# Fitting a helical minibinder to the UPF0311 protein BGO63_01120

This site on BGO63_01120, a UPF0311 protein from Pseudomonadota, poses a mixed chemical problem. Its strands and glycine-rich loops present exposed backbone among acidic and basic side chains, and a binder must compensate for the water it strips from these groups.

Target sequence: MELEYVFGYRASVLDVYRVGGPFGQRRVARCGAGTVSGPQLNGEVLEGAHDWILDGPDGWGRIDVRAHFRTHDGCVIYAQYLGVIEYNEKYQAATRDGGETAFEDIYFRSTPRFETDDPRYAWMTQSVFVGRGRILPGFTVHWEIYRVT

The starting minibinder, 94 residues long: SREEEFLAALRKAKSPEELEAWATAYLRRLLRERLELIRRGGSAEEIDAIEDEAYRAYRLVAEQAGKVGLSPEELRRRFGRFASKAMREIREHQ

Predicted structure:
């Protein structure tokens, strides 16, 4: 089994709503428009992606994201993914100071799934994918998406 | 270079509104060029270079934000909105 890089996407976090609660610290992040680029997919991230994050007392977040892409040739793709993020010192510095991380600086991984009915992109519904994330300046999240071959 | 022109304009900005206007216009220019490059079959490397240029824009804006009274927190919230606005404007003119 091997990983094949398929595309990356970037989008900024515009707002964070703090919910809290008895099951961990619930937060909801609202994301703006962004870009999609890569060897097998190019386009944009549509406004309105949300992450229903549950932060644990162990210094880790559990993400639950819904997002949508529009390809450069007009296909709309629904994306859903669960994942985990390590809130280490490097993550905290980047988000506090408007800085960035390398992909190796934090454990930020996801299991995205995609839906579309366009035959040009049917391969996105027929594979298992994994993602790795990093933080870019301006609290922008950058995901690299890999197909399990 | 357009990045040098952008920085020169940012240094002249005297209000948060001027800074926002320059940042939005610059991002719109980059994202429009990115779209054109995609449509004519440009390489992944060329497209990546435009995106890298857009990310440097945050740092350039941040260096000038204090001069016009924008806190780092307020700039962070606004910058994503600049990109979102730029993308909407490109769509509306297609």
């Amino acid at each position: 089994m091997e990983l094949e890089y398929v595309f990356g996407y970037r989008a900024s976090v515009l707002d964070v709503y703090r919910v809290g609660g008895p099951f961990g610290q619930r937060r909801v992040a609202r994301c703006g428009a962004g870009t999609v680029s890569g060897p097998q997919l190019n386009g944009e991230v549509l406004e309105g992606a949300h992450d229903w994050i549950l932060d644990g007392p162990d210094g880790w977040g559990r993400i639950d994201v819904r997002a949508h892409f529009r390809t450069h040739d007009g296909c709309v793709i629904y994306a859903q993914y669960l994942g985990v993020i390590e809130y280490n010192e490097k993550y905290q510095a980047a988000t506090r100071d408007g800085g960035e991380t390398a992909f190796e600086d934090i454990y930020f991984r996801s299991t995205p799934r995609f839906e579309t009915d366009d035959p040009r992109y049917a391969w996105m519904t027929q594979s298992v994918f994994v993602g790795r994330g990093r933080i870019l300046p301006g609290f922008t999240v950058h995901w690299e998406i890999y197909r399990v071959t | 270079s357009r990045e040098e022109e952008f920085l020169a304009a940012l240094r002249k900005a005297k209000s948060p509104e001027e800074l926002e206007a320059w940042a939005t216009a610059y991002l719109r220019r980059l994202l429009r060029e990115r779209l054109e490059l995609i449509r004519r079959g440009g390489s992944a490397e060329e497209i990546d270079a435009i995106e890298d240029e857009a990310y440097r824009a945050y740092r350039l804006v941040a260096e000038q934000a204090g001069k016009v009274g924008l806190s780092p927190e307020e700039l962070r919230r606004r910058f994503g909105r600049f990109a979102s606005k730029a993308m909407r404007e490109i769509r509306e003119h297609q």

All structures and binding effects here are computed predictions, with no experimental measurements behind them. Each step makes substitutions in the current lead, the best design so far, and is compared with it.

## Step 1: S84A and R91Y

On binder helix 4, Ser84 hydrogen-bonds to the backbone of target Ala33, while Arg91 pairs with target Glu44 near the like-charged Arg70. The variant ranks lower. Tyr91 lies against target Gly43, Glu44 and His72, but the hydrogen bond and salt bridge disappear, and the new packing probably cannot repay them.

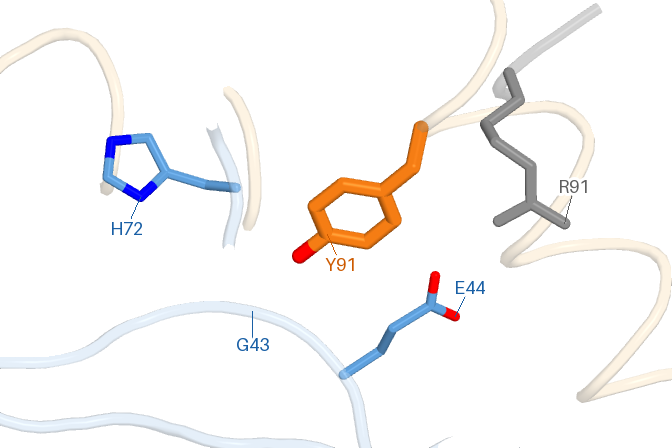
R91Y beside target Gly43, Glu44 and His72, with the old binder overlaid on the new pose (old side chain gray, new orange, target residues blue). Dashes in these pictures mark polar contacts in a single prediction; the discussion ignores those that don't recur across predictions.

## Step 2: F6L and D48E

The binder's Phe6, on helix 1, makes no lasting target contact, and Asp48, on helix 3, only grazes target Ser37. Predicted binding is improved, and this becomes the current lead. Leu6 stays off the interface, while Glu48 hydrogen-bonds to target Tyr5. The extra methylene plausibly supplies the reach, although Leu6 could also contribute.

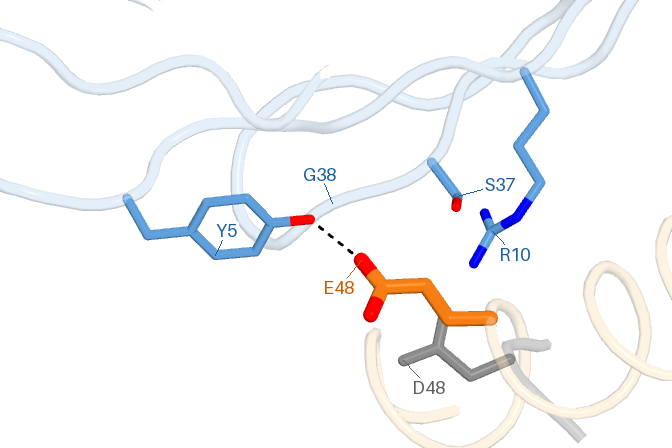
D48E with target Tyr5, Arg10, Ser37 and Gly38.

## Step 3: M87K and R88A

On binder helix 4, Met87 rests against target Glu44, and Arg88 forms a salt bridge with target Glu47. Predicted affinity is much lower. Lys87 touches target Ala33 without finding an acidic partner, and Ala88 loses contact. The broken ion pair, the unpaired lysine, or both may be responsible.

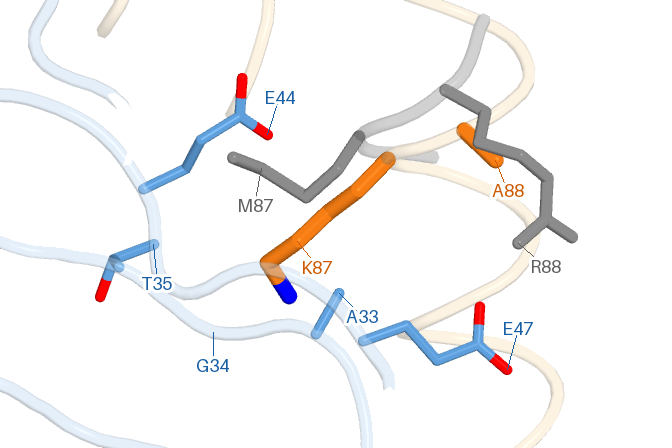
M87K and R88A near target Ala33, Glu44 and Glu47.

## Step 4: E51Q and R76W

Glu51, on binder helix 3, pairs with target Arg10 and hydrogen-bonds to target Thr35 and Ser37. Arg76, on binder helix 4, lies over target Gly138 and Phe139. This design ranks far worse. Gln51 keeps only the Thr35 bond, Trp76 meets target Thr95, Gly98 and Phe139, and binder Glu48 picks up Arg10. Neutralizing position 51 is a likely cost, though the bulky indole may share the blame.

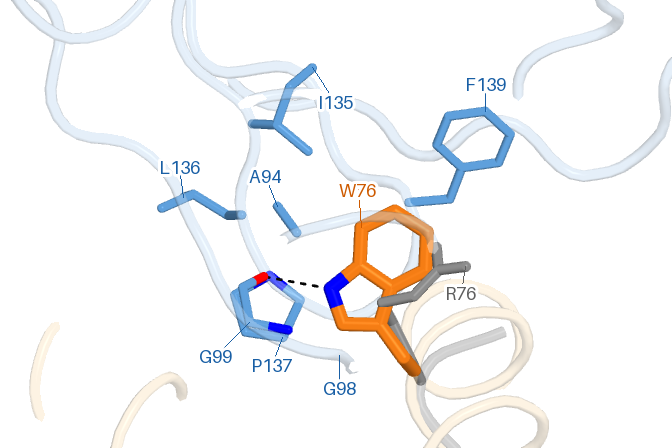
R76W near target Gly98, Pro137 and Phe139, with the old binder overlaid on the new pose.

## Step 5: E51R and Y55I

Binder Glu51 and Tyr55, a helical turn apart, both contact target Arg10, and the tyrosine also reaches target Thr140. Predicted binding is sharply reduced, and the binder cannot be placed reliably. Any explanation is therefore conjecture, but an arginine facing Arg10 should be repelled, and isoleucine lacks the ring's broad face.

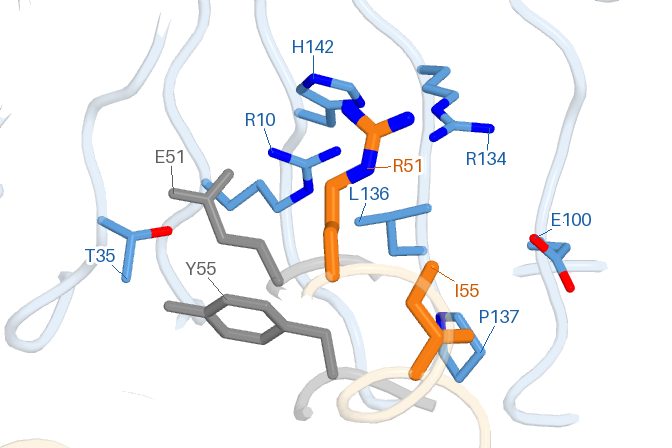
E51R and Y55I overlaid on the earlier pose, near target Arg10, Thr35 and Leu136.

## Step 6: R34H and M87L

From binder helix 2, Arg34 lies across target Thr35 and hydrogen-bonds to the backbone of target Val36 and Gly43. Binder Met87 touches target Glu44. The pair ranks far lower, with no dependable binding geometry. Histidine is probably too short to replace arginine's backbone bonds, although this step cannot separate the substitutions.

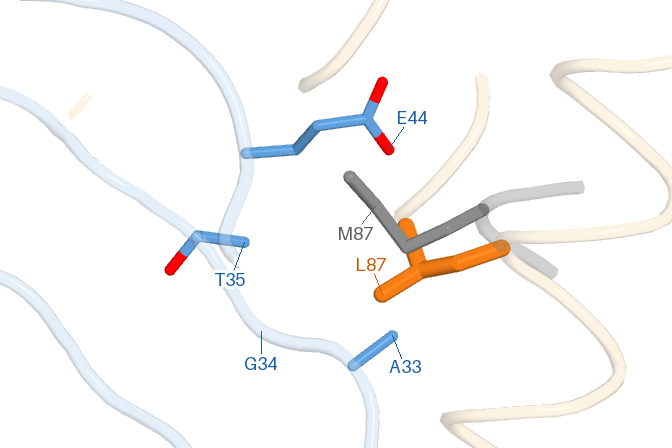
M87L with target Ala33, Gly34, Thr35 and Glu44.

## Step 7: E48N and R88A

Binder Glu48 bonds to target Tyr5, and binder Arg88 pairs with target Glu47. The variant is predicted to bind much more weakly. Asn48 merely brushes target Ser37, and Ala88 again has no steady partner. Both designs containing R88A fare badly, which suggests that its salt bridge matters, though each carries another substitution.

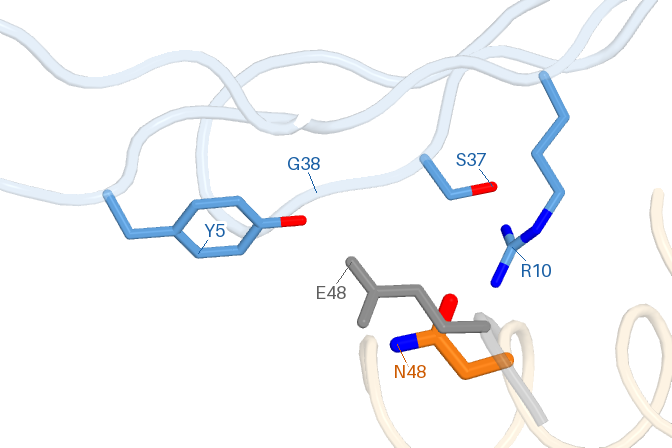
E48N beside target Tyr5, Arg10, Ser37 and Gly38.

## Step 8: R34K and R88K

Lysine replaces binder Arg34, which grips target backbone, and binder Arg88, the partner of target Glu47. Predicted affinity is far lower, and no convincing pose emerges. The charges are preserved, so the reach or hydrogen-bonding geometry of arginine probably matters at one position or both.

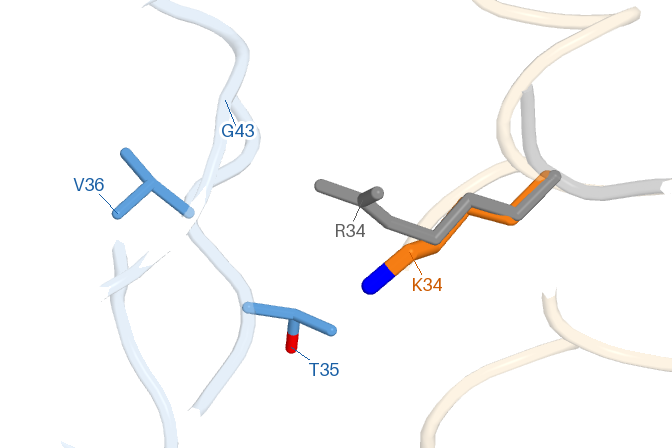
R34K overlaid on the earlier pose, with target Thr35, Val36 and Gly43.

## Step 9: A44T and M87L

Ala44, on binder helix 3, sits against target Gly38, and binder Met87 against target Glu44. The result ranks higher and becomes the current lead. Thr44 adds a hydrogen bond to the Gly38 backbone, while Leu87 settles onto target Ala33 and Gly34, small residues that let a nonpolar side chain approach closely. Either could explain the gain. Since leucine is tolerated here, R34H looks the likelier culprit in step 6.

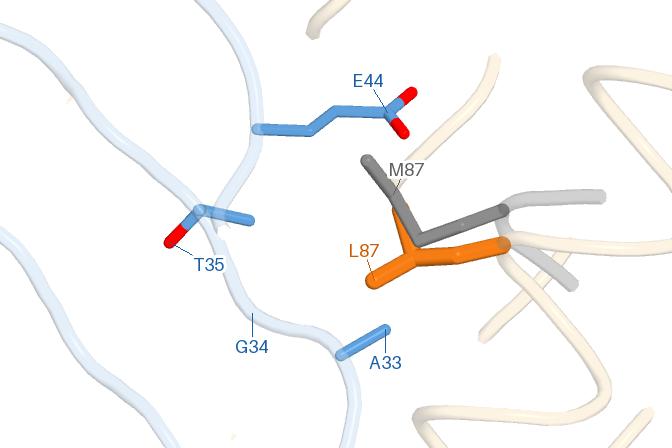
M87L near target Ala33, Gly34, Thr35 and Glu44.

## Step 10: R34G and R81A

Binder Arg34 bonds to target backbone. Arg81, on binder helix 4, contacts target Leu14 and pairs with target Asp15, close to the target's positive Arg30. Predicted binding is greatly reduced, leaving the pose uncertain. Every variant lacking Arg34 has behaved this way, suggesting an anchoring role, though glycine may also loosen the helix and R81A may add to the cost.

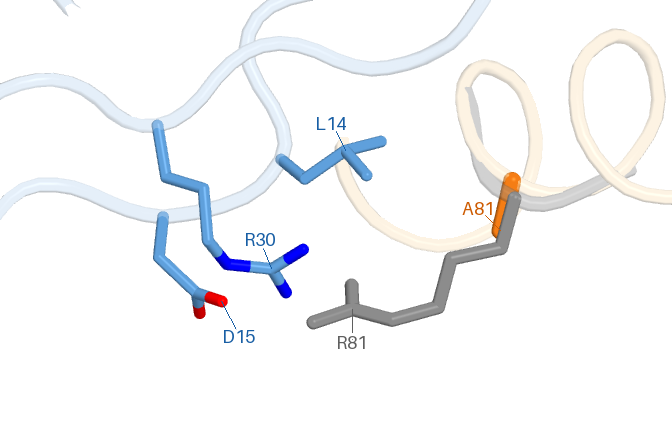
R81A with target Leu14, Asp15 and Arg30.

## Step 11: E51F and F79S

Binder Glu51 links target Arg10, Thr35 and Ser37, whereas Phe79, on binder helix 4, just skims target Gly138. The design ranks much worse. Ser79 remains peripheral, and Phe51 lies against Arg10 and Thr35 without polar bonds. Binder Glu48 switches from target Tyr5 to Arg10, binder Asp52 loses its Arg10 bridge, and binder Thr44 its hydrogen bond. The ring seems to upset the surrounding polar network.

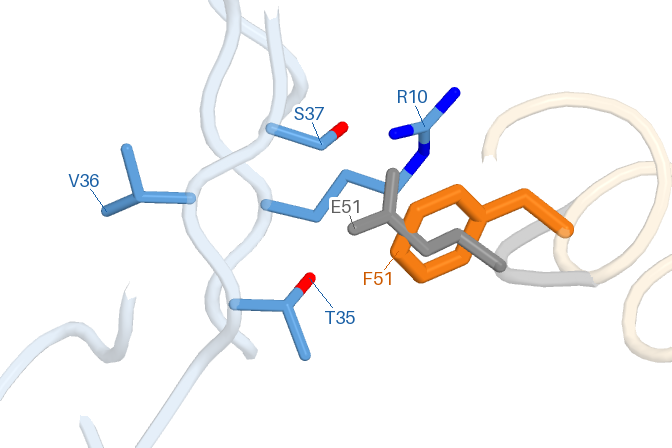
E51F among target Arg10, Thr35, Val36 and Ser37.

## Step 12: E51V and R88F

Hydrophobic residues replace binder Glu51 and Arg88, the partners of target Arg10 and Glu47 respectively. Predicted affinity is much lower. Val51 only leans on Arg10, and Phe88 finds no stable contact. Leaving those target charges less well compensated is the probable penalty.

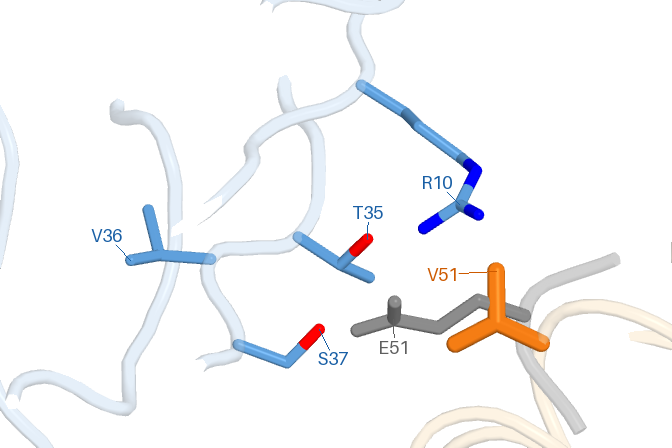
E51V among target Arg10, Thr35, Val36 and Ser37.

## Step 13: R76K and F79I

In the current lead, Arg76 hydrogen-bonds to the backbone of target Arg96, and Phe79 scarcely reaches target Gly138. Predicted binding is essentially unchanged, and neither substitution is kept. Lys76 rests on target Phe139, and Ile79 on Gly138 and Phe139. This packing may offset the lost hydrogen bond, or these positions may simply matter less.

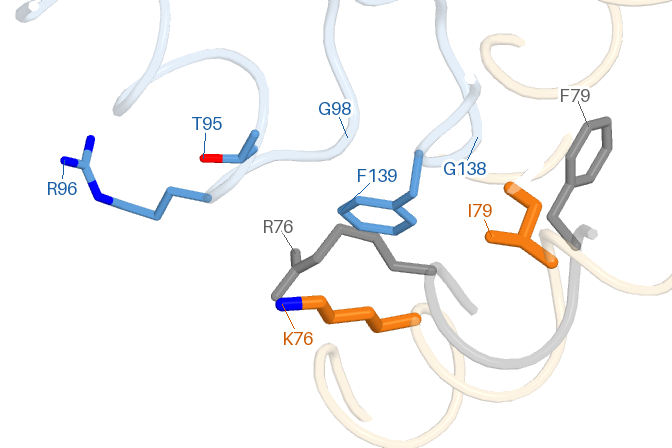
R76K and F79I near target Arg96, Gly138 and Phe139.

## Step 14: L75I and A83M

Neither Leu75 nor Ala83, both on binder helix 4, contacts the target consistently. The variant is predicted to bind more tightly and becomes the current lead. Ile75 remains out of contact and Met83 only brushes target Ala33, so their own contacts do not explain the gain. Elsewhere, binder Tyr55 gains hydrogen bonds to target Thr35 and the Arg10 backbone, while binder Glu51 gives up its hydrogen bond to Thr35. A subtle repacking of the helices is possible.

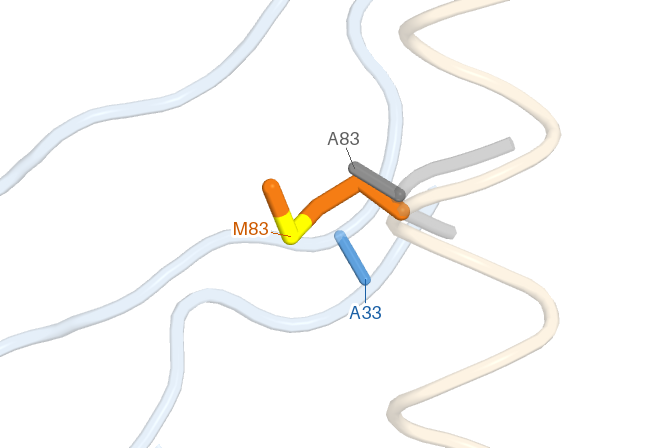
A83M beside target Ala33.

## Step 15: E51L and Y55K

Binder Glu51 holds target Arg10 and Ser37, while binder Tyr55 packs among target Arg10, Thr35 and Thr140. This combination ranks far lower and yields no trustworthy pose. Removing an acid and adding a positive charge beside Arg10 probably turns attraction into repulsion, besides sacrificing the tyrosine's hydrogen bonds.

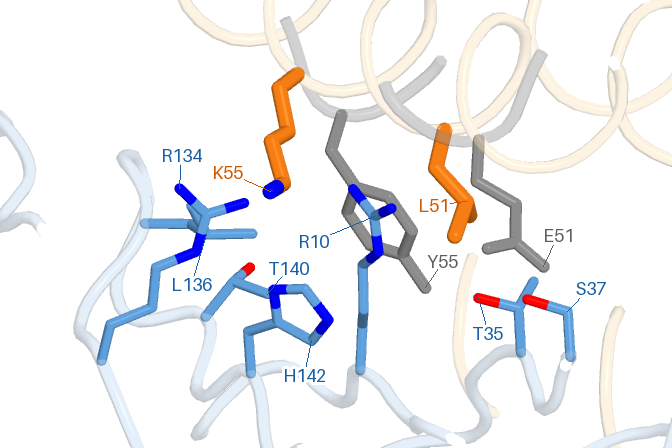
E51L and Y55K overlaid on the earlier pose, near target Arg10, Thr35, Ser37 and Thr140.

## Step 16: G42A and K85R

The binder's Gly42, in a loop, and Lys85, on helix 4, have no persistent target partners. The design ranks about the same, so the current lead stands. Neither new side chain engages the target, which is consistent with the neutral result.

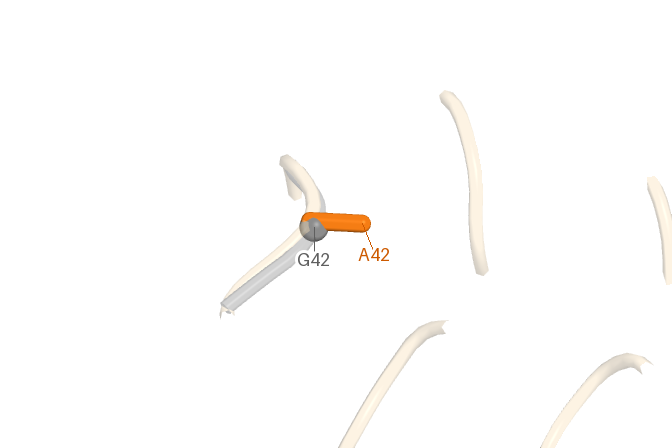
G42A, with no target residue close enough to draw.

## The final design

The best design comes from step 14 and carries F6L, A44T, D48E, L75I, A83M and M87L. It ranks far better than the start, and its interface is confidently predicted.

Final sequence: SREEELLAALRKAKSPEELEAWATAYLRRLLRERLELIRRGGSTEEIEAIEDEAYRAYRLVAEQAGKVGLSPEEIRRRFGRFMSKALREIREHQ

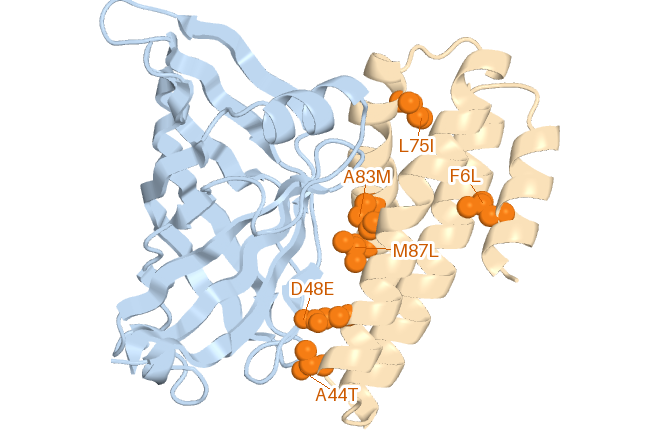
The final complex, with the target pale blue, the binder pale orange and side chains that differ from the start as orange spheres.

## What this target wants from a binder

Because substitutions come in pairs, individual roles remain inferences. The predictions most consistently favor arginine at binder position 34, reaching the backbone of target Val36 and Gly43, and glutamate at 51, facing target Arg10 and Ser37. Nearby, they favor binder Tyr55 for combined packing and hydrogen bonding, an acid at 48 long enough to reach target Tyr5, and a small hydroxyl-bearing residue at 44.

Along binder helix 4, the favored pattern is Arg81, Arg88 and Arg91 opposite target Asp15, Glu47 and Glu44, with binder Ser84 and Leu87 meeting the target around Ala33. Binder positions 76 and 79 accept modest changes, and positions with little direct contact, such as 75 and 83, deserve exploration.

The predictions argue against shortening binder Arg34 or Arg88, removing the charge at 51, placing positive groups beside target Arg10, or trading salt bridges for hydrophobic bulk.